Substitutions in an antibody Fv against a Bradyrhizobium DUF1488 protein

The site on this DUF1488 domain-containing protein from Bradyrhizobium poses a mixed chemical problem. It combines exposed strand backbone, a helical region where hydrophobic and charged side chains sit together, and a proline-rich tail. An antibody Fv has to cover nonpolar surface here without leaving buried polar groups unpaired. All the structures and binding changes described are computed predictions, not measurements.

Target sequence: MLHSIKTTRFNVTVRRIATGCDFHISLFARDEATACERAKDRARFAEGISRAKLATLEANGIAVFRVVSSGISPDQSRPVGKAPRPLAFPPLN

Starting Fv: VH: QVQLVQSGAEVKKPGASVKVSCKASGYTFTSSSINWVRQAPRQGLEWMGMIIIRFNVIRYAQKFKDRVTMTRDTSTSTVYMELSSLRSEDTAVYYCARSRQGDRDGGLDYWGQGTLVTVSS VL: DIVMTQTPLSLSVTPGQPASISCRSSESVLNSKGKTYLYWYLHKPGQPPQLLIYLVSNRFSGVPDRFSGSGSGTDFTLKISRVEAEDVGVYYCMQNLRSPATFGGGTKVEIK

The predicted pose of the binder on its target:
Amino acid sequence: MLHSIKTTRFNVTVRRIATGCDFHISLFARDEATACERAKDRARFAEGISRAKLATLEANGIAVFRVVSSGISPDQSRPVGKAPRPLAFPPLN
Amino acid sequence: QVQLVQSGAEVKKPGASVKVSCKASGYTFTSSSINWVRQAPRQGLEWMGMIIIRFNVIRYAQKFKDRVTMTRDTSTSTVYMELSSLRSEDTAVYYCARSRQGDRDGGLDYWGQGTLVTVSS
Amino acid sequence: DIVMTQTPLSLSVTPGQPASISCRSSESVLNSKGKTYLYWYLHKPGQPPQLLIYLVSNRFSGVPDRFSGSGSGTDFTLKISRVEAEDVGVYYCMQNLRSPATFGGGTKVEIK
Repeated sequence: MLHSIKTTRFNVTVRRIATGCDFHISLFARDEATACERAKDRARFAEGISRAKLATLEANGIAVFRVVSSGISPDQSRPVGKAPRPLAFPPLN
Repeated sequence: QVQLVQSGAEVKKPGASVKVSCKASGYTFTSSSINWVRQAPRQGLEWMGMIIIRFNVIRYAQKFKDRVTMTRDTSTSTVYMELSSLRSEDTAVYYCARSRQGDRDGGLDYWGQGTLVTVSS
Repeated sequence: DIVMTQTPLSLSVTPGQPASISCRSSESVLNSKGKTYLYWYLHKPGQPPQLLIYLVSNRFSGVPDRFSGSGSGTDFTLKISRVEAEDVGVYYCMQNLRSPATFGGGTKVEIK
């Protein structure tokens, strides 16, 4: 029997280290660690950085993003109507 | 044919909150970002923040970060900006404006008609 | 924050004559990839602002070719080769390299 994976809305603040710019991301995730990793990926997208470029920078010892804060959102509501489908991870670049 | 239609004018007392809506049409809503810009009487334009619609990624101007909340509803193609703890200096016309998602190159290409918010005692 | 300074504060122009508006940023708005995030907007009376120029010198769709942008480093210029009645309004430069995006104080253009 398959079981649903319970998700919780997290609020995550991610910082681009080089610029000090903060990104505020709210998303559903299985746990806080997953929420933080997905939030960093969204901040990457917002900065126009490909996953390949980010991986290269990190492999060269350059830290690009840092989670400044994270936690469970007080708002756990979901959109009315169609239940949101969990997003599949995009294909690797 | 791109159009951003905002909610109507509001009159508020100091200490209250206001929530302005911006409904998008004529393009794929989730392919864009929405910015909020205000203009106080006899003042210039002031950027307040933006939301990347597809991934719900939000940036606030530091000046507003403790008082502004931006949200979106993809089922109605609508963005909301809520400004709390209103002061008389928050009296302004508030605009939503579209930008490209994922980069900054194109600027604020289409603007809503503006929403006058008046804060008076 | 990057401060954007416009001069002059206002212009009164005879129809058909050129106009020039200066914008200076408190620091460079050039990114590491060689793009300069400098924009021009026109705010006509009774209308929302409209984009004129993006990335220093590119005209937005539908913008007449009498509008041209130029500049580099921290010094930028918007030129109107022949001012027409529909060009009346307040012109703003904007930078979007660093958050927050910031606008100049505006230059009011009127017909004399």

Numbering runs sequentially along each chain and follows no antibody scheme. Binder residues are marked heavy or light, and all others belong to the target. Each variant is built from and compared with the reference, the best design so far.

At the start, CDR-H2 supplies most of the interface. Heavy F55 lies against R42 and F45, heavy I52 against A46, and heavy V57 among F23, I25 and R42, while heavy I58 pairs its backbone with H24. Heavy R59 and, from CDR-H3, heavy R104 form salt bridges with E47.

Variant 1, heavy I58→L/R104→K, ranks worse than the starting design. The leucine keeps the backbone hydrogen bond with H24 and adds packing against it, but the lysine fails to take over the bridge to E47. The pose shifts, and heavy R59 loses its own bridge too. Keeping a positive charge evidently does not guarantee keeping an ion pair, although either substitution could be responsible for the outcome.

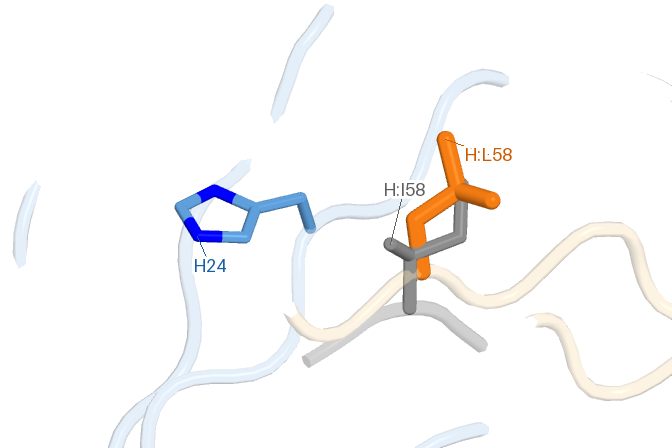
Heavy I58→L beside target H24, with the old side chain in gray, the new one in orange and the target in blue. These views use one predicted model apiece and draw its polar contacts as dashes; the discussion ignores those that don't recur across predictions.

With heavy F55→L/V57→I/G102→T, variant 2, predicted affinity falls. Heavy L55 retains the contacts with R42 and F45, heavy I57 reaches A46 as well as its former partners, and heavy T102 rests on F45 and A46, where the glycine only grazed the target. The pose moves, and these contacts alone do not explain the decline.

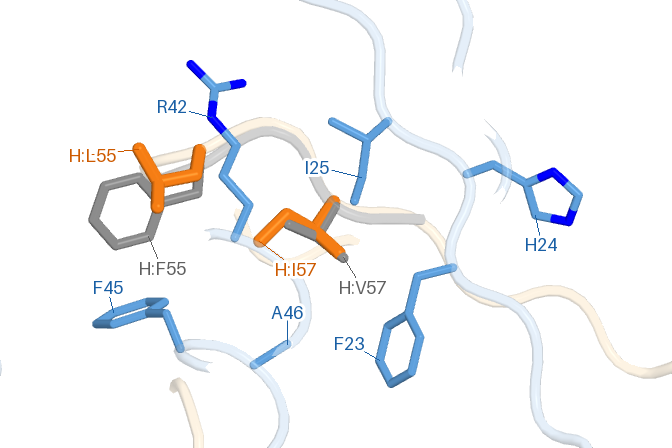
Heavy V57→I/F55→L among target F23, I25, R42, F45 and A46.

Variant 3 combines heavy R104→N with light K33→N and is expected to reduce affinity. Replacing the CDR-L1 lysine removes a positive charge near K53, but replacing the arginine removes a salt bridge with E47. Neither asparagine finds a lasting partner in the altered pose. The lost attraction may outweigh any relief from repulsion.

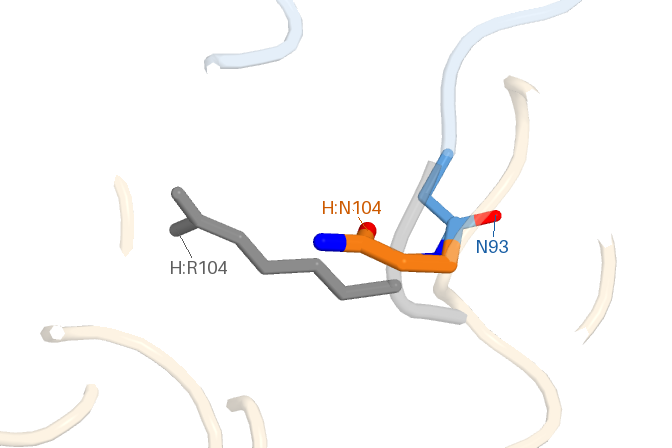
Heavy R104→N near target N93, with the old binder laid onto the new pose.

Variant 4, heavy R54→Y/N56→Y, ranks better. In CDR-H2, heavy R54 had no steady partner and heavy N56 only brushed the strand. Now heavy Y54 lies against R85 and P86 in the tail, while heavy Y56 contacts S26 and pairs with its backbone. Aromatic rings suit the flat surfaces of proline and arginine, and the new hydrogen bond plausibly extends the strand pairing at H24. As the pose adjusts, heavy R100 also meets F89, P90 and L92. Both tyrosines enter the reference.

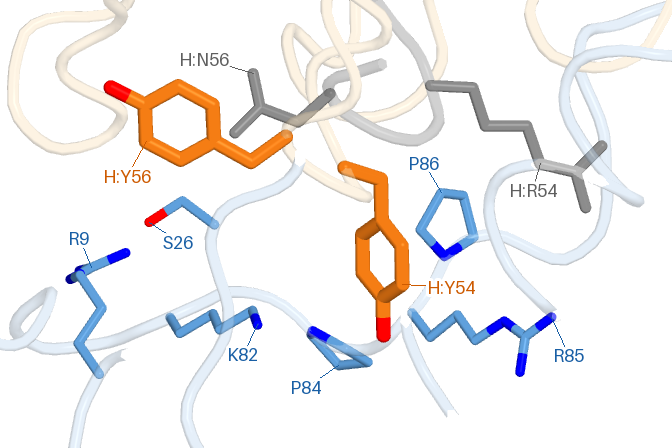
Heavy N56→Y/R54→Y with target S26, R85, P86 and nearby residues.

Heavy F55→T/D109→I, variant 5, is predicted to destabilize the complex severely. In the reference, heavy F55 covers R42 and F45, whereas heavy D109 in CDR-H3 hardly reaches F89. The variant cannot be placed reliably, so its contacts are unknown. Loss of the large ring is the likelier cause, given its closer involvement.

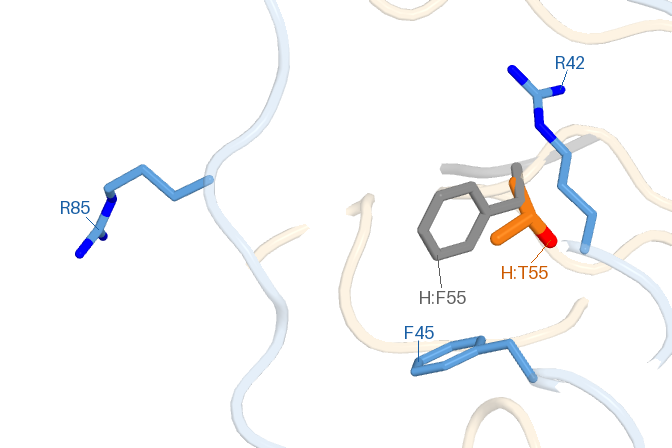
Heavy F55→T with target R42, F45 and R85.

Variant 6, heavy F55→N/R100→V with light S61→N, ranks far lower. It removes the ring on the helix and the arginine on the tail, and alters a CDR-L2 residue at the margin near N93. Again no dependable pose emerges. A small polar amide is probably a poor stand-in for phenylalanine, but the effects cannot be separated.

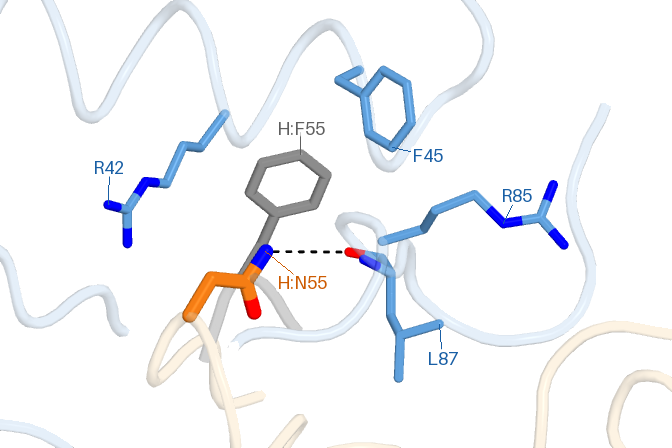
Heavy F55→N with target R42, F45, R85 and L87.

For variant 7, heavy Y54→Q/Y56→N, predicted affinity falls sharply. The tyrosines that met R85, P86 and S26 give way to amides, and the binding geometry becomes uncertain. This suggests that side chains able to hydrogen bond are not enough at these positions without the broad ring surfaces.

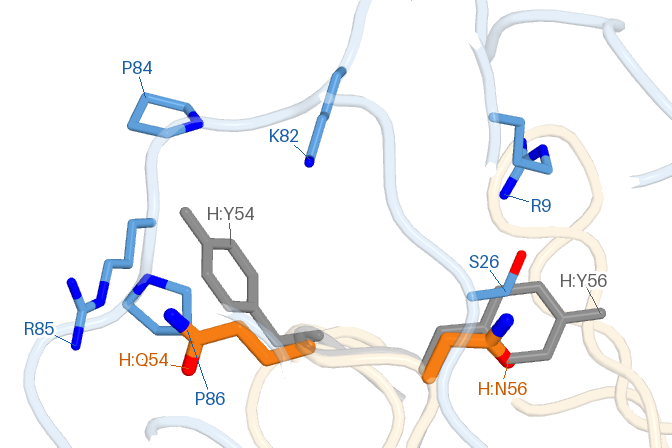
Heavy Y56→N/Y54→Q laid onto the earlier design's pose, near target S26, R85 and P86.

Variant 8, heavy G102→E with light S32→D, is expected to enhance affinity. Light S32 in CDR-L1 scarcely touched K53, and the aspartate now forms a salt bridge with it. Heavy E102, like the glycine, only skims F45. Elsewhere heavy Y54 gains F89, while heavy R100 lets go of the tail. The new charge pair is the most direct explanation, though it is not tested alone. Both substitutions carry forward.

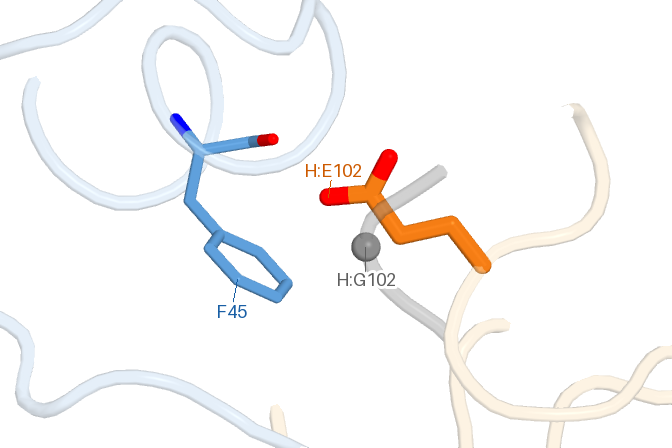
Heavy G102→E beside target F45.

Heavy F55→I with light D32→L, variant 9, ranks far worse. The isoleucine holds on to R42 and F45 but loses L92, which the phenylalanine reaches in this reference. The leucine cannot pair with K53 and finds no other partner. Both the shorter hydrophobic reach and the missing salt bridge may contribute.

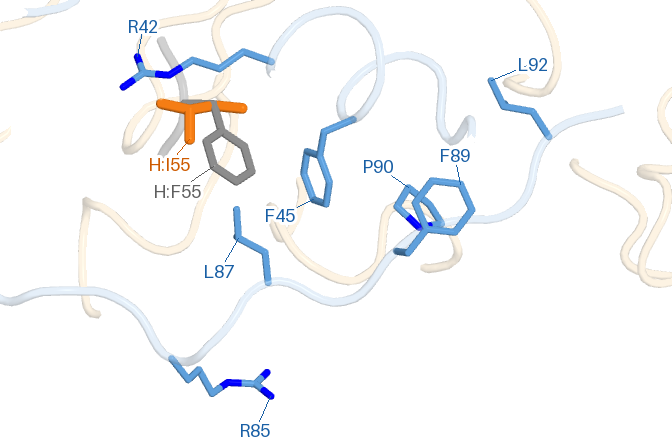
Heavy F55→I among target R42, F45, F89, P90 and L92.

Variant 10, heavy F55→Q/R59→Y, is predicted to destabilize the complex. The glutamine hydrogen bonds to R42 but gives up the ring's packing. The tyrosine leaves F23 and E47 for I25, R42 and A46. In the shifted pose heavy Y54 and heavy Y56 find new neighbours, yet the backbone bond to S26 breaks and heavy I52 leaves A46. The new contacts appear not to repay the disrupted ones.

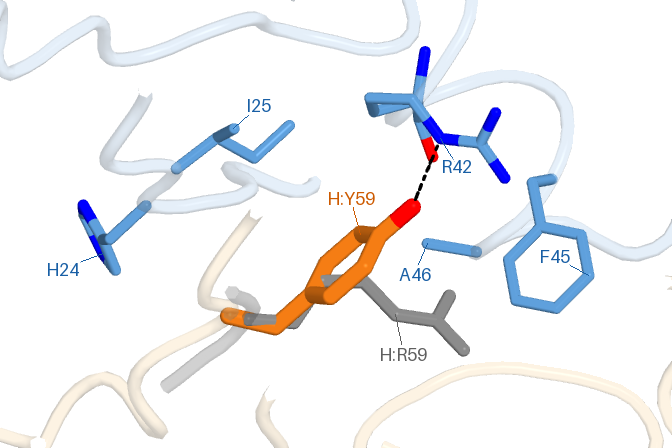
Heavy R59→Y near target I25, R42 and A46, with the old binder laid onto the new pose.

In variant 11, heavy S99→L with light Y37→K, predicted affinity rises. Neither position, in CDR-H3 and CDR-L1 respectively, holds a steady target contact before or after. The gains appear elsewhere: heavy F55 reaches P90, and heavy R104 leans on F45 and hydrogen bonds to its backbone. An indirect effect on loop shape is possible, but direct contacts offer no explanation. This variant becomes the reference.

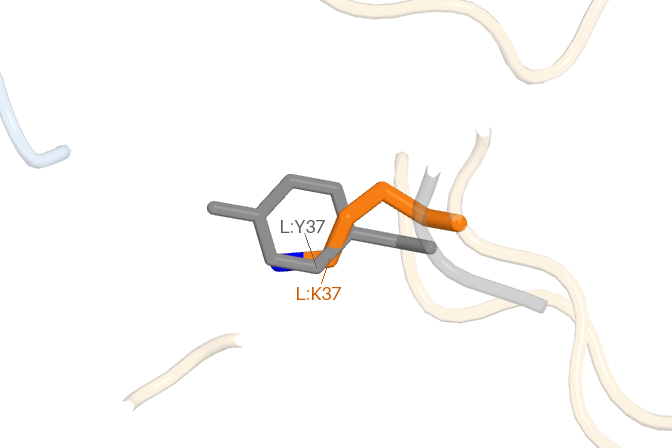
Light Y37→K, with no target residue close enough to be drawn.

Variant 12, heavy T30→I/V57→L/R59→F, is expected to reduce affinity greatly. Heavy I30 in CDR-H1 gains P84, and heavy L57 adds A46. Heavy F59 keeps C21 and picks up D22, but loses F23 and the bridge to E47. Along the tail, heavy S31 leaves P86 and heavy Y54 leaves R85. The added hydrophobic groups may be displacing better-fitting contacts.

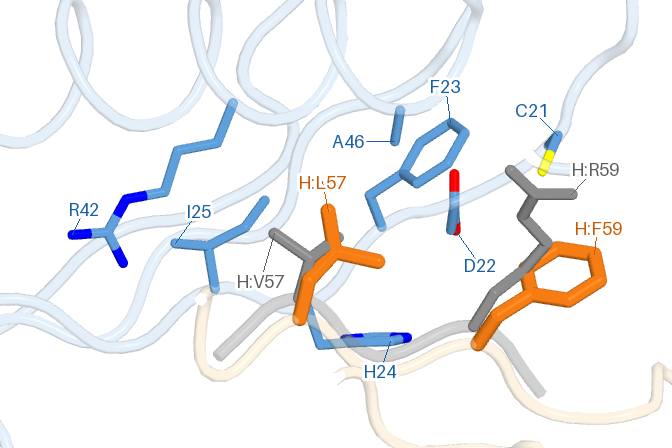
Heavy V57→L/R59→F with target C21, D22, F23, I25, R42 and A46.

Heavy F55→D/Y56→M, variant 13, ranks much lower. The aspartate forms a salt bridge with R42 but abandons the phenylalanine's packing across R42, F45, F89, P90 and L92. The methionine preserves the tyrosine's interactions with S26. The pose shifts, taking heavy I52 off A46 and rearranging the tail contacts. An ion pair seems a poor exchange for a ring that spans helix and tail.

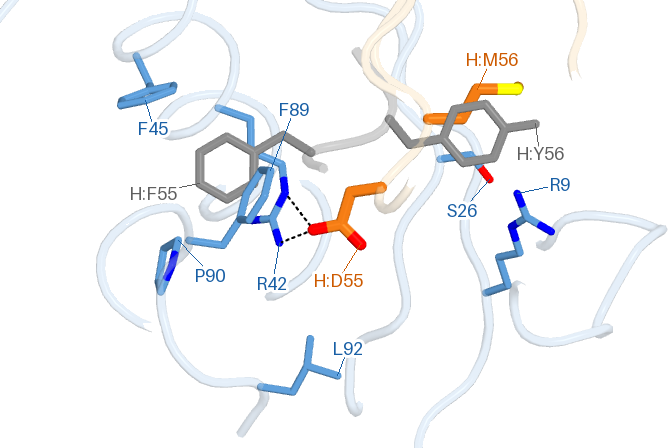
Heavy F55→D/Y56→M with target S26, R42, F45, F89, P90 and L92.

Predicted affinity falls with variant 14, heavy R59→F/E102→W. The phenylalanine retains C21 and F23 but cannot pair with E47. The tryptophan replaces a barely engaged glutamate and reaches F45, P86 and F89. Meanwhile the pose moves, heavy S31 loses P86, and heavy I52 and heavy F55 lose F89. The bulky indole may be competing for surface that the binder already covers.

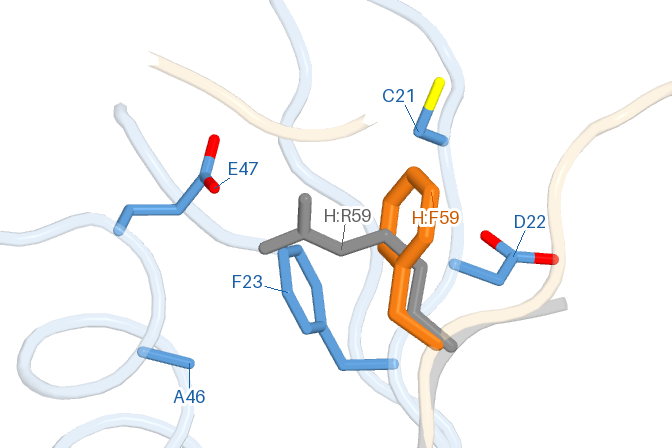
Heavy R59→F with target C21, D22, F23, A46 and E47.

Variant 15, heavy I58→L/R104→T, is predicted to destabilize the complex strongly. The leucine again adds packing on H24 while keeping the backbone bond. The threonine loses the arginine's contact with F45 and its hydrogen bonds to the backbone of F45 and A46, probably because it is too short. Every replacement of heavy R104 so far accompanies a decline, though the leucine, shared with variant 1, could also contribute.

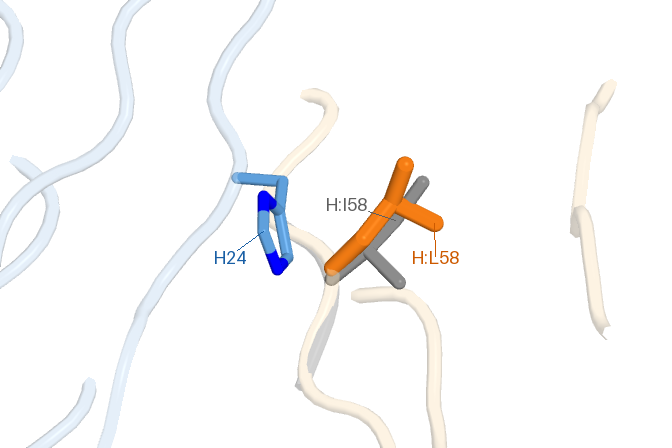
Heavy I58→L beside target H24.

Variant 16, heavy Y54→R/Y56→N, ranks far worse. With the starting residues restored, heavy R54 makes none of the tyrosine's contacts with R85, P86 and F89, and heavy N56 loses the backbone pairing with S26. Heavy S31, heavy I52 and heavy F55 also lose tail contacts. The tyrosine pair thus appears to help hold the tail against neighbouring binder residues.

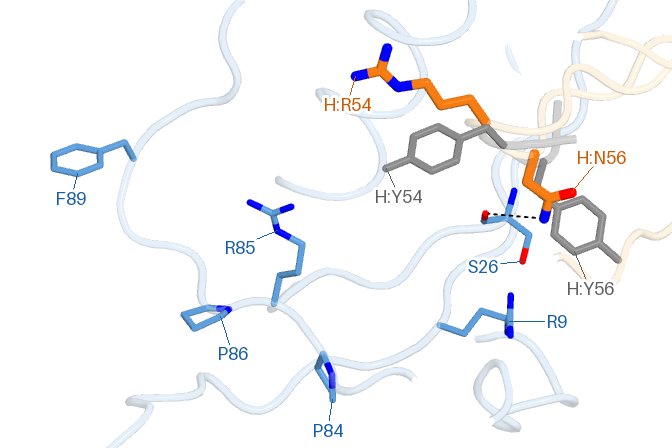
Heavy Y56→N/Y54→R with target R9, S26, R85, P86 and F89.

Variant 17, heavy R59→V/Q101→Y with light S99→M, ranks higher. The valine gives up C21 and the E47 bridge but stays on F23, which light M99 now also reaches from CDR-L3. Heavy Y101 keeps the glutamine's contact with F89 and adds F45. The salt bridge is therefore dispensable in this setting, perhaps because nonpolar packing around the target's phenylalanines compensates. All three substitutions pass into the reference, with their separate contributions unresolved.

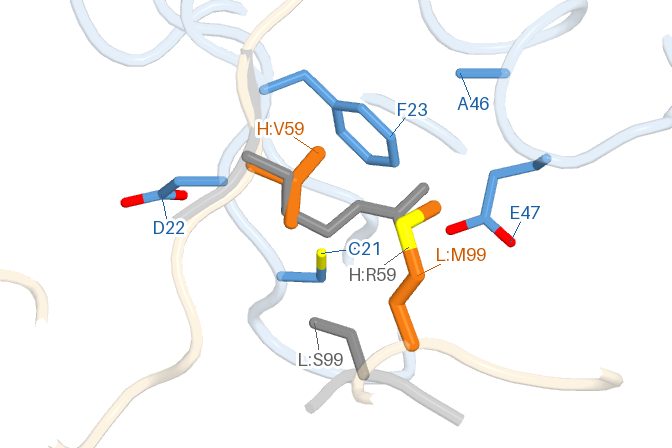
Heavy R59→V and light S99→M with target C21, D22, F23, A46 and E47.

Heavy T30→L/Y54→R, variant 18, is expected to reduce affinity. The leucine makes no lasting contact where the threonine was already marginal. The arginine touches L87 in place of R85, P86 and F89, and heavy S31, heavy I52 and heavy Y101 lose tail contacts. Since heavy Y56 remains, this points to a role for heavy Y54 itself, although the leucine may share the blame.

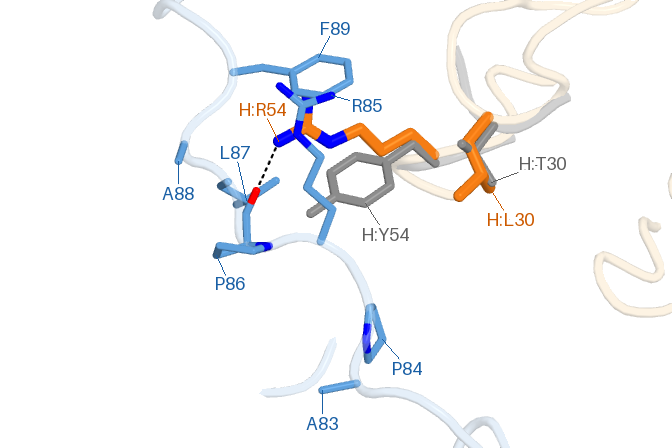
Heavy Y54→R/T30→L along the target tail from A83 to F89.

The best design overall is variant 17, which ranks far better than the start and has a confidently predicted interface. It carries heavy R54→Y/N56→Y/R59→V/S99→L/Q101→Y/G102→E and light S32→D/Y37→K/S99→M.

Final Fv: VH: QVQLVQSGAEVKKPGASVKVSCKASGYTFTSSSINWVRQAPRQGLEWMGMIIIYFYVIVYAQKFKDRVTMTRDTSTSTVYMELSSLRSEDTAVYYCARLRYEDRDGGLDYWGQGTLVTVSS VL: DIVMTQTPLSLSVTPGQPASISCRSSESVLNDKGKTKLYWYLHKPGQPPQLLIYLVSNRFSGVPDRFSGSGSGTDFTLKISRVEAEDVGVYYCMQNLRMPATFGGGTKVEIK

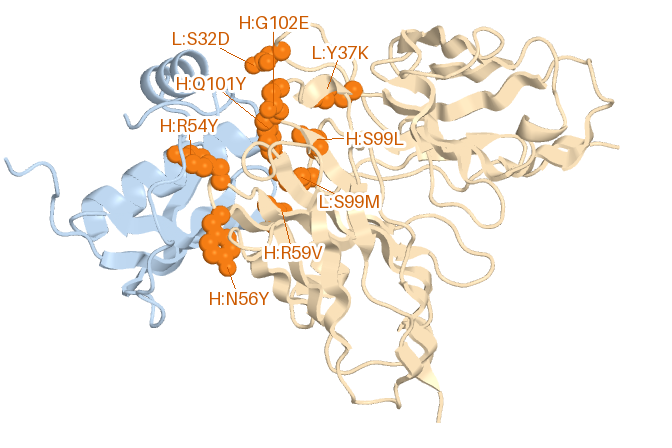
The whole final complex, with the target in pale blue, the binder in pale orange and the side chains that differ from the start as orange spheres.

The predictions favor a binder built around an aromatic CDR-H2. Tyrosine at heavy 54 covers R85, P86 and F89, phenylalanine at heavy 55 links R42 and F45 to the tail, and tyrosine at heavy 56 lies on S26. The backbones of heavy 56 and heavy 58 pair with the target strand. Around F23, the preferred combination is valine at heavy 57 and heavy 59 with methionine at light 99, while tyrosine at heavy 101 spans F45 and F89. The favored polar groups are arginine at heavy 104, donating a hydrogen bond to the helix backbone, and aspartate at light 32, opposite K53.

Because the substitutions come in groups, these preferences are inferences. The predictions argue against aliphatic or polar replacements for heavy F55, against removing the tyrosine pair, heavy R104 or light D32, and against aromatic rings at heavy 59. They also disfavor extra bulk that gains contacts of its own while displacing the established packing on the helix and tail.